The surface this nanobody covers is a stretch of helices and neighbouring loops on an HTH merR-type domain-containing protein from Streptococcus anginosus. It mixes acidic and polar side chains with exposed hydrophobic ones and a few positive charges. Every structure and binding effect described here is predicted by computation rather than measured.

Target sequence: MTEWKTLKEVAEELGISKDLVKYHRKNLDIFQIERENGVYRVSPSGVEEIRSHLRKESYDATFEEKVMRRLHMIENQQEVIYSLLLKVLNERK

Starting nanobody: EVQLVESGGGLVQAGGSLRLSCVASGIGAILISMAWYRQPPGNERDWVATISGRKETYADSVKGRFTVSRDNAKNTLYLQMNSLEPEDTATYYCWDELSKIWGQGTLVTVSS

A model of the two together, with the target as the first chain:
């Protein structure tokens, strides 16, 4: 499945509200979500990312577990951004 | 420009294992976010797995059997495929999400 999906299509596929999709999109990196002409689209890996978070959020996770999961996602997003920044700086030489 | 070359495909019996490699080269080749796709005979190309930073995601059909990994020192993306099934028969492609470049593909055939 190679097709990128709108937030509405993701909501329909996962059986959740569009607002909940918007909430979980914050955990997606720049390769999992794009915005073109005001429309957000999500990659296949992005849809799977949201689906996996729905499963975890439906369990009785402790506050510490939720925080640690969010920190891990933030750290990964920073690593991706840092790698892209280094590429840009090297290309400007 | 980025070039991607897959290798490691071949014929394997059901239940067997293979490891695919995708070597990246060229200007701008950094392995920030890479994916594996596969195209079964007569079908469309389907997403298999993605590695972005340190994060790995997998299609449901391959979870627990396939592992994507990356060796940045060698500019190489790997797909370890275990417990192979005939339904895994396909041409496997690596995809660089940054440069939007496909590899040429490597054929995996799983016999029953």
């Amino acid at each position: 499945m190679t097709e990128w999906k709108t937030l509405k299509e993701v909501a329909e596929e996962l059986g959740i509200s569009k607002d909940l999709v918007k909430y979980h999109r914050k955990n997606l990196d720049i390769f999992q979500i794009e915005r073109e002409n005001g429309v957000y689209r999500v990659s296949p890996s992005g849809v799977e990312e949201i689906r996996s978070h729905l499963r975890k959020e439906s369990y009785d996770a402790t506050f510490e577990e939720k925080v640690m999961r969010r920190l891990h996602m933030i750290e990964n997003q920073q690593e991706v951004i840092y790698s892209l920044l280094l590429k840009v700086l090297n290309e400007r030489k | 420009e980025v070039q991607l070359v897959e290798s490691g495909g071949g014929l394997v019996q059901a239940g067997g294992s293979l490891r695919l490699s995708c070597v990246a080269s060229g200007i701008g080749a950094i392995l920030i976010s890479m994916a594996w796709y596969r195209q079964p005979p007569g079908n469309e190309r389907d997403w298999v797995a993605t590695i972005s930073g340190r994060k790995e995601t997998y299609a449901d059909s391959v979870k627990g059997r396939f592992t994507v990994s990356r060796d940045n020192a060698k500019n190489t993306l790997y797909l370890q495929m275990n417990s192979l099934e005939p339904e895994d028969t396909a041409t496997y492609y690596c995809w660089d999400e940054l440069s939007k470049i496909w590899g040429q593909g490597t054929l995996v055939t799983v016999s029953s």

Numbering runs sequentially along each chain, with no antibody scheme. At the start, the binder's CDR2 loop lies by target Asp29, Glu49 and Asn76, while CDR1 and CDR3 meet target Phe31, Leu84 and Lys87. Each trial makes replacements in the working design, the best binder so far, and is judged against it.

Trial 1 is Lys55→Glu/Thr57→Leu/Glu97→Met. Binder Lys55, in CDR2, forms salt bridges with target Asp29 and Glu49 and hydrogen-bonds to Gln32. Thr57 only grazes the target, and Glu97, in CDR3, rests on its Phe31. The set is predicted to be very harmful, and no reliable pose emerges. A negative charge between two target carboxylates is a likely cause, though the other replacements may contribute.

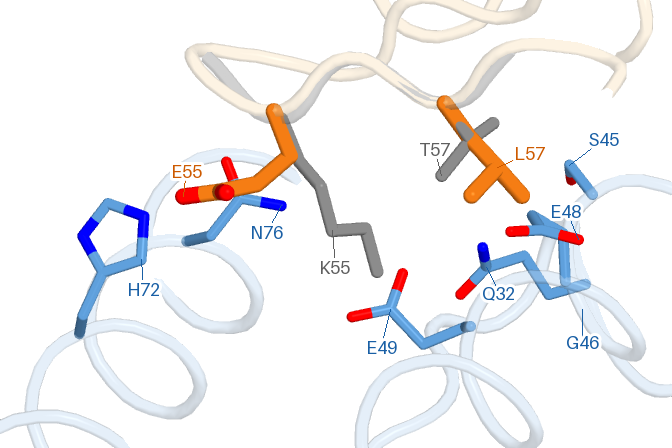
Lys55→Glu/Thr57→Leu laid onto the earlier pose near target Gln32 and Glu49, with old side chains gray, new ones orange and target residues blue. The close-ups each come from a single predicted structure, whose polar contacts are dashed; the text counts only contacts that most of the models share.

Trial 2, Thr50→Ala/Ser52→Asn/Gly53→Ser, stays within CDR2. Thr50 touches target Ser45, Ser52 hydrogen-bonds to Asp29 and through the backbone to Asn76, and Gly53 skims Asn76, Glu79 and Val80. Binding is predicted to weaken sharply, with no trustworthy placement of the binder. Larger residues at 52 and 53 may crowd a closely fitted turn.

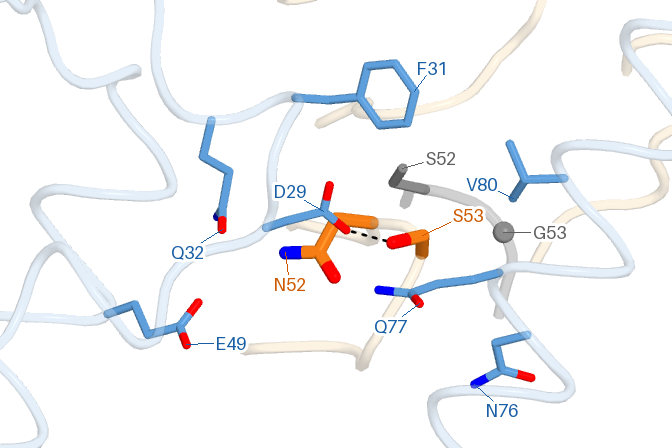
Ser52→Asn/Gly53→Ser beside target Asp29, Asn76 and Val80.

Trial 3 makes Lys55→Gln/Glu97→Phe, altering the lysine that bridges target Asp29 and Glu49 and the glutamate lying on Phe31. The predicted harm is large, and the complex is left uncertain. Glutamine can hydrogen-bond but cannot form salt bridges, so merely losing the positive charge may be costly. The bulk of Phe97 is another suspect.

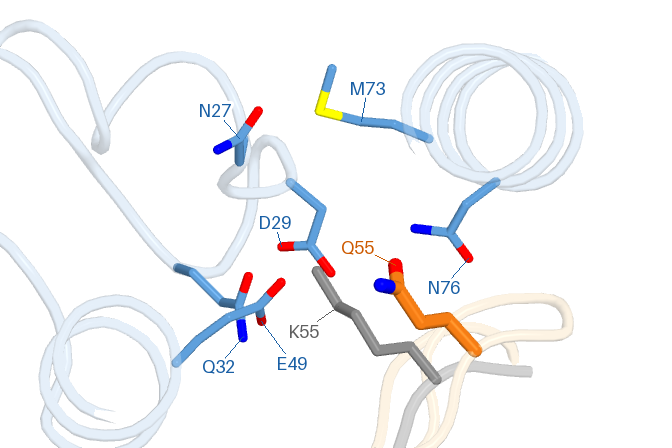
Lys55→Gln among target Asp29, Gln32 and Glu49.

Trial 4 brings Ser33→Gly/Gly53→Lys/Tyr58→Asp. Ser33, in CDR1, contacts target Phe31, while Gly53 brushes Val80 and Tyr58 brushes Glu48. Together the replacements are predicted to weaken binding greatly, and no dependable pose is found. Lysine may not fit where glycine sat, and Asp58 could bring a negative charge toward target Glu48.

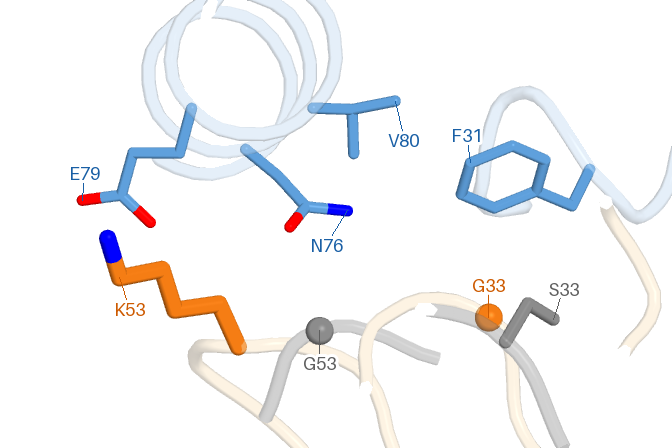
Gly53→Lys/Ser33→Gly with target Phe31, Asn76, Glu79 and Val80.

In trial 5, Thr50→Val/Tyr58→Phe/Glu97→Ile removes polar groups from the residues beside target Ser45, Glu48 and Phe31, respectively. This is predicted to be severely harmful, leaving the binding mode unresolved. The contacts offer no clear explanation, although the loss of Glu97 is shared with trials 1 and 3.

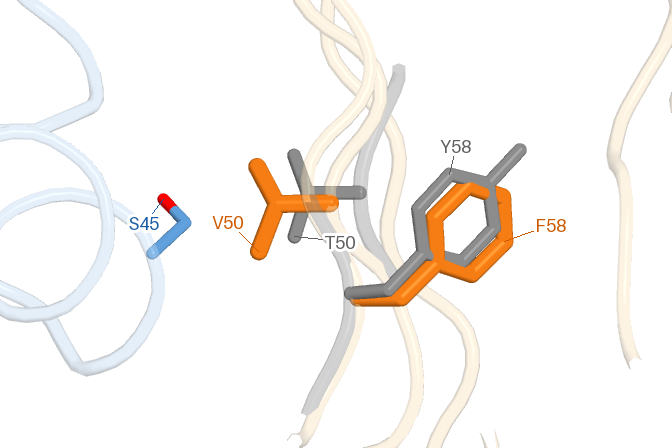
Thr50→Val/Tyr58→Phe laid onto the earlier pose, with target Ser45.

Trial 6 is Gly28→Asn/Ser33→Gly/Ser99→Glu. Gly28, in CDR1, makes only glancing contact with target Lys87 and Glu91, Ser33 sits against Phe31, and Ser99, in CDR3, has no steady partner. The combination is predicted to strengthen binding and becomes the working design. Asn28 makes a backbone hydrogen bond to Lys87 and leans on Glu91, Glu99 forms a salt bridge with Lys87, and Gly33 keeps little contact with Phe31. Engaging the target lysine from both loops plausibly explains the gain. Since Gly33 is tolerated here, trial 4 more likely suffered from its other replacements.

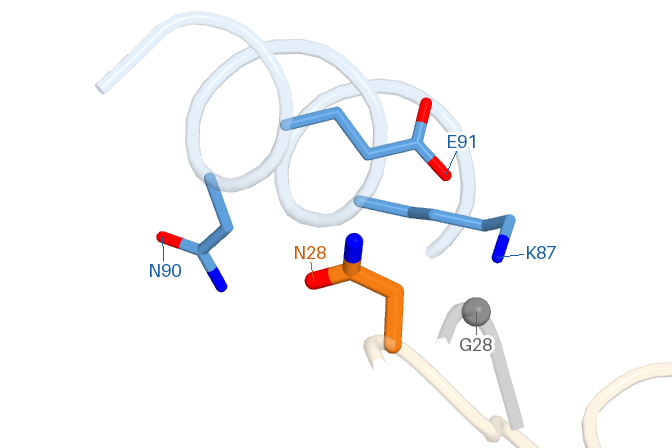
Gly28→Asn next to target Lys87 and Glu91.

Trial 7, Ser52→Gly/Glu99→Asp, trims the serine bonded to target Asp29 and the glutamate paired with Lys87. A steep loss of binding is predicted, with no credible pose. Glycine lacks the hydroxyl that can bond to Asp29, and aspartate, though still negative, may be too short to reach Lys87.

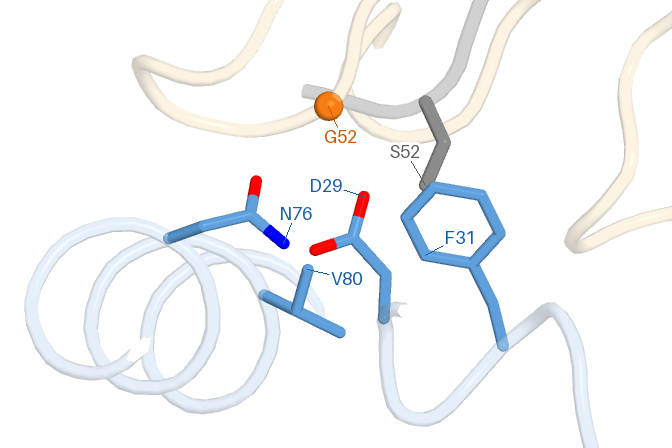
Ser52→Gly beside target Asp29 and Asn76.

Trial 8 applies Ser52→Asn/Gly53→Phe to the CDR2 turn, where the serine bonds to target Asp29 and Asn76 and the glycine lies over Val80. The pair is predicted to be highly harmful, and the binder has no well-defined position. A phenyl ring might suit valine chemically, but there may be no room for it. Asn52, shared with trial 2, could also be responsible.

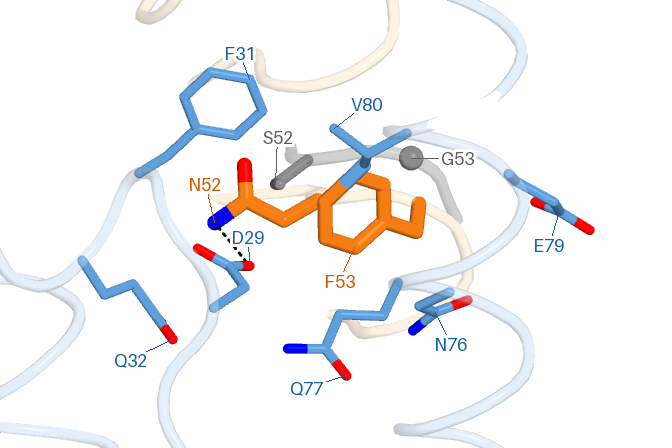
Gly53→Phe/Ser52→Asn facing target Asp29, Asn76 and Val80.

Trial 9 makes Ile30→Asp/Ile32→Tyr/Lys55→Asn. In CDR1, Ile30 lies against target Lys87 and Ile32 nestles among Phe31, Val80 and Ser83, while Lys55 bridges the acidic pair. Predicted binding falls a long way, and no convincing complex forms. Asp30 gives up hydrophobic surface, Tyr32 may overfill its niche and Asn55 loses charge and reach, so any of them could be to blame.

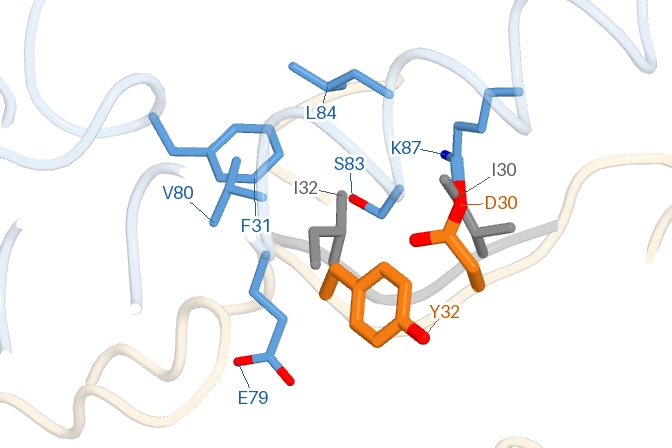
Ile32→Tyr/Ile30→Asp near target Phe31, Val80, Ser83 and Lys87.

Trial 10 combines Gly53→Leu/Leu98→Tyr. Gly53 is close to target Asn76 and Val80, and Leu98, in CDR3, presses on Phe31, Leu84 and Lys87. These replacements are predicted to weaken binding drastically, leaving the pose in doubt. Both add bulk where the surfaces already meet, which may push them apart.

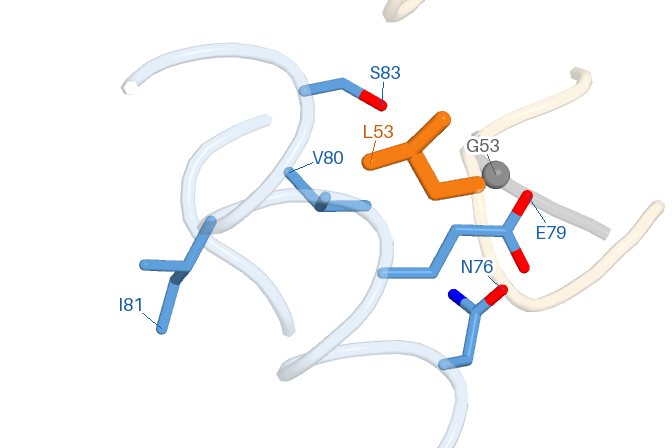
Gly53→Leu laid onto the earlier pose by target Asn76, Glu79 and Val80.

Trial 11 is Thr50→Leu/Lys55→Arg. Thr50 touches target Ser45, and Lys55 reaches Asp29, Gln32, Glu49, Met73 and Asn76. The pair is predicted to be helpful and is carried forward. Leu50 now packs against Gln32. Arg55 retains the Glu49 salt bridge and the Met73 contact and hydrogen-bonds to the backbone of Asn27, though the Asp29 bridge is absent in this model. Elsewhere, binder Trp102 gains contact with target Thr2, while packing on target Pro44, Glu48 and Glu91 diminishes. Arginine preserves the charge with more hydrogen-bond donors, and leucine may fill space better, but their contributions cannot be separated.

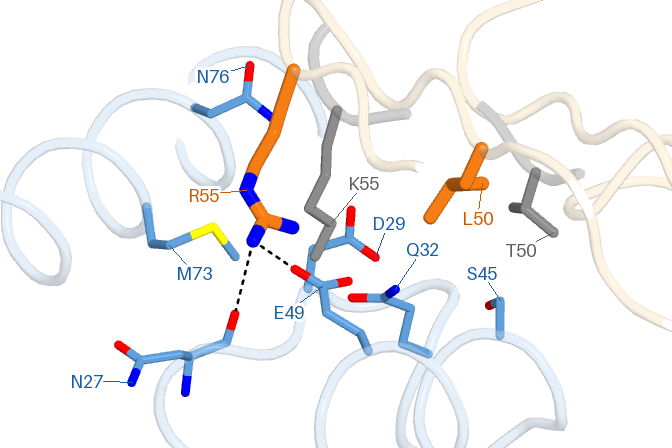
Lys55→Arg/Thr50→Leu with target Asn27, Gln32, Glu49 and Met73.

Trial 12, Gly53→Lys/Leu98→Phe, changes the glycine skimming target Asn76 and Val80 and the leucine resting on Leu84 and Lys87. The prediction is a much weaker binder with no settled pose. As in trial 10, a side chain at 53 comes with an aromatic ring at 98, and crowding at either would fit both results.

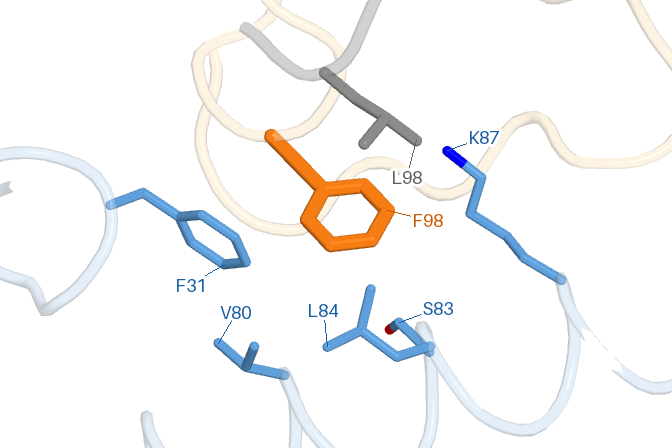
Leu98→Phe near target Phe31, Leu84 and Lys87.

Trial 13 introduces Asn28→Glu/Thr57→Val. Asn28 has its backbone hydrogen bond to target Lys87, and Thr57 by now lies against Glu49. Binding is predicted to strengthen, so both replacements join the working design. Glu28 keeps the backbone bond, Val57 touches the target only lightly, and Leu50 adds contact with Ser45. A negative charge near Lys87 or a subtle settling of CDR2 might help, but the contacts do not clearly account for the gain.

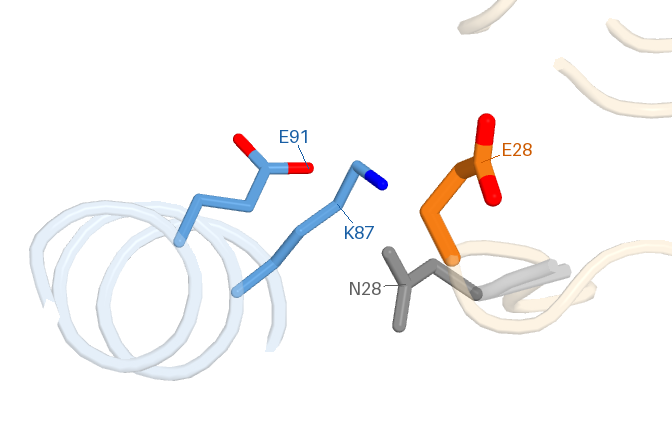
Asn28→Glu beside target Lys87 and Glu91.

Trial 14 is Ser52→Pro/Arg54→Gln. Both original residues make backbone hydrogen bonds to target Asn76, Ser52 also bonds to Asp29, and Arg54 forms a salt bridge with Glu79. The change is predicted to be very harmful, and the binder cannot be placed with confidence. Proline lacks a hydroxyl and constrains the backbone, while glutamine gives up the charge, so the turn probably loses its grip.

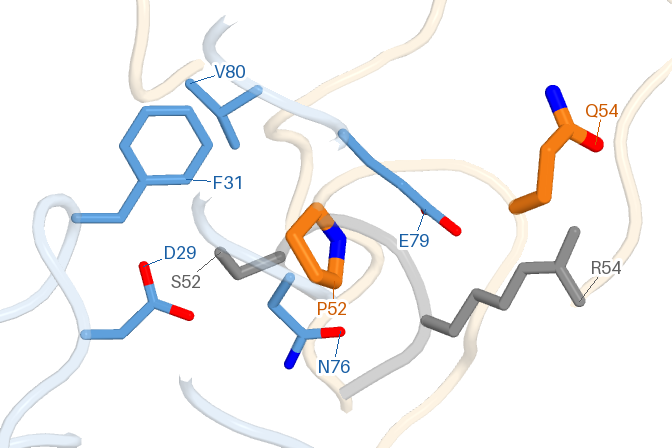
Ser52→Pro/Arg54→Gln facing target Asp29, Asn76 and Glu79.

Trial 15 makes Glu28→Arg/Leu50→Tyr, at the residue bonded to target Lys87 and the one lying on Gln32 and Ser45. It is predicted to weaken binding greatly. Arg28 nevertheless keeps the backbone bond and touches Glu91, while Tyr50 hydrogen-bonds to Asp29 and adds contact with Phe31. Binder Ile32 shifts from target Val80 toward Leu84 and Lys87, and Trp102 leaves Thr2. The ring may displace the binder, or arginine may repel Lys87. New contacts alone do not guarantee a better prediction.

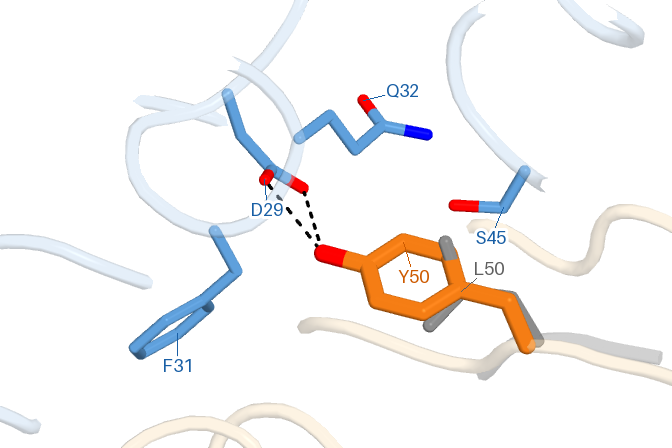
Leu50→Tyr among target Asp29, Phe31, Gln32 and Ser45.

Trial 16 is Glu28→Asn/Arg55→His/Glu56→Ile. Glu28 bonds to target Lys87, and Glu56 has no lasting contact. In the current model, binder Arg55 bridges both Asp29 and Glu49 and hydrogen-bonds to Gln32. The set is predicted to be harmful, though less so than trial 15. His55 hydrogen-bonds to Glu49 and touches Met73 but forms no salt bridge, Asn28 keeps the backbone bond, and Ile56 stays clear of the target. Histidine's shorter, mostly neutral side chain is a likely cause, although undoing Glu28 may also count.

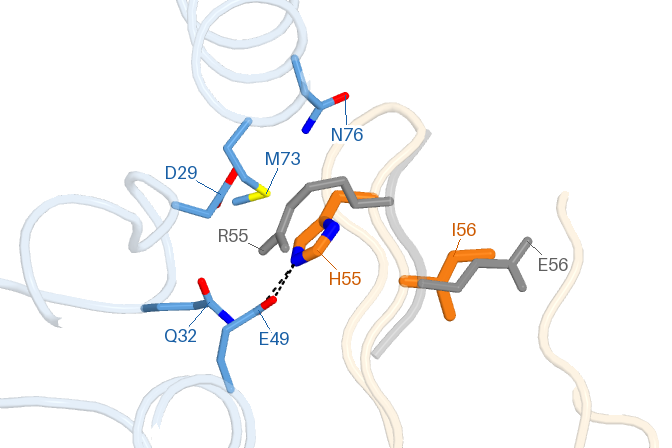
Arg55→His/Glu56→Ile with target Asp29, Gln32, Glu49 and Met73.

The best design overall comes from trial 13 and differs from the start by Gly28→Glu/Ser33→Gly/Thr50→Leu/Lys55→Arg/Thr57→Val/Ser99→Glu. It is predicted to bind far more strongly than the starting nanobody, though its modelled interface is only moderately certain.

Final nanobody: EVQLVESGGGLVQAGGSLRLSCVASGIEAILIGMAWYRQPPGNERDWVALISGRREVYADSVKGRFTVSRDNAKNTLYLQMNSLEPEDTATYYCWDELEKIWGQGTLVTVSS

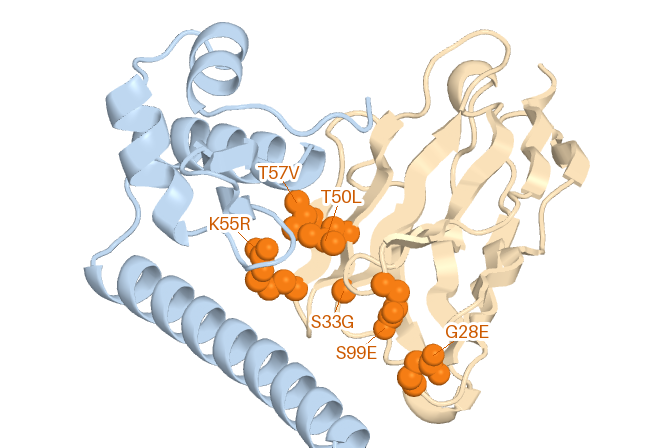
The whole final complex, with the target pale blue, the binder pale orange and the side chains that differ from the start as orange spheres.

The predictions favor a binder that answers this target's charges and fits closely around its hydrophobic patch. Binder position 55 calls for a long, positive side chain facing target Asp29 and Glu49, with arginine in the best design. Beside it, Arg54 pairs with target Glu79, and Ser52 supplies a small hydrogen-bond donor for Asp29. Across the site, target Lys87 is met by a salt bridge from binder Glu99 and a backbone bond from Glu28.

Medium-sized aliphatic residues provide much of the packing: binder Ile32 on target Phe31 and Val80, Ile30 on Lys87, Leu98 on Leu84, and Leu50 on Gln32 and Ser45. In the framework, Trp47 covers target Pro44, Ser45 and Glu48, while Tyr37, Arg45, Asp46 and Trp102 meet the target's N-terminus.

The predictions argue against neutral or acidic residues at binder position 55, aromatic rings at 32, 50 or 98, hydrophobic replacements for Glu97, and changes to Ser52 or Gly53. Because every trial combined replacements, these preferences describe patterns across designs, and none isolates the effect of a single residue.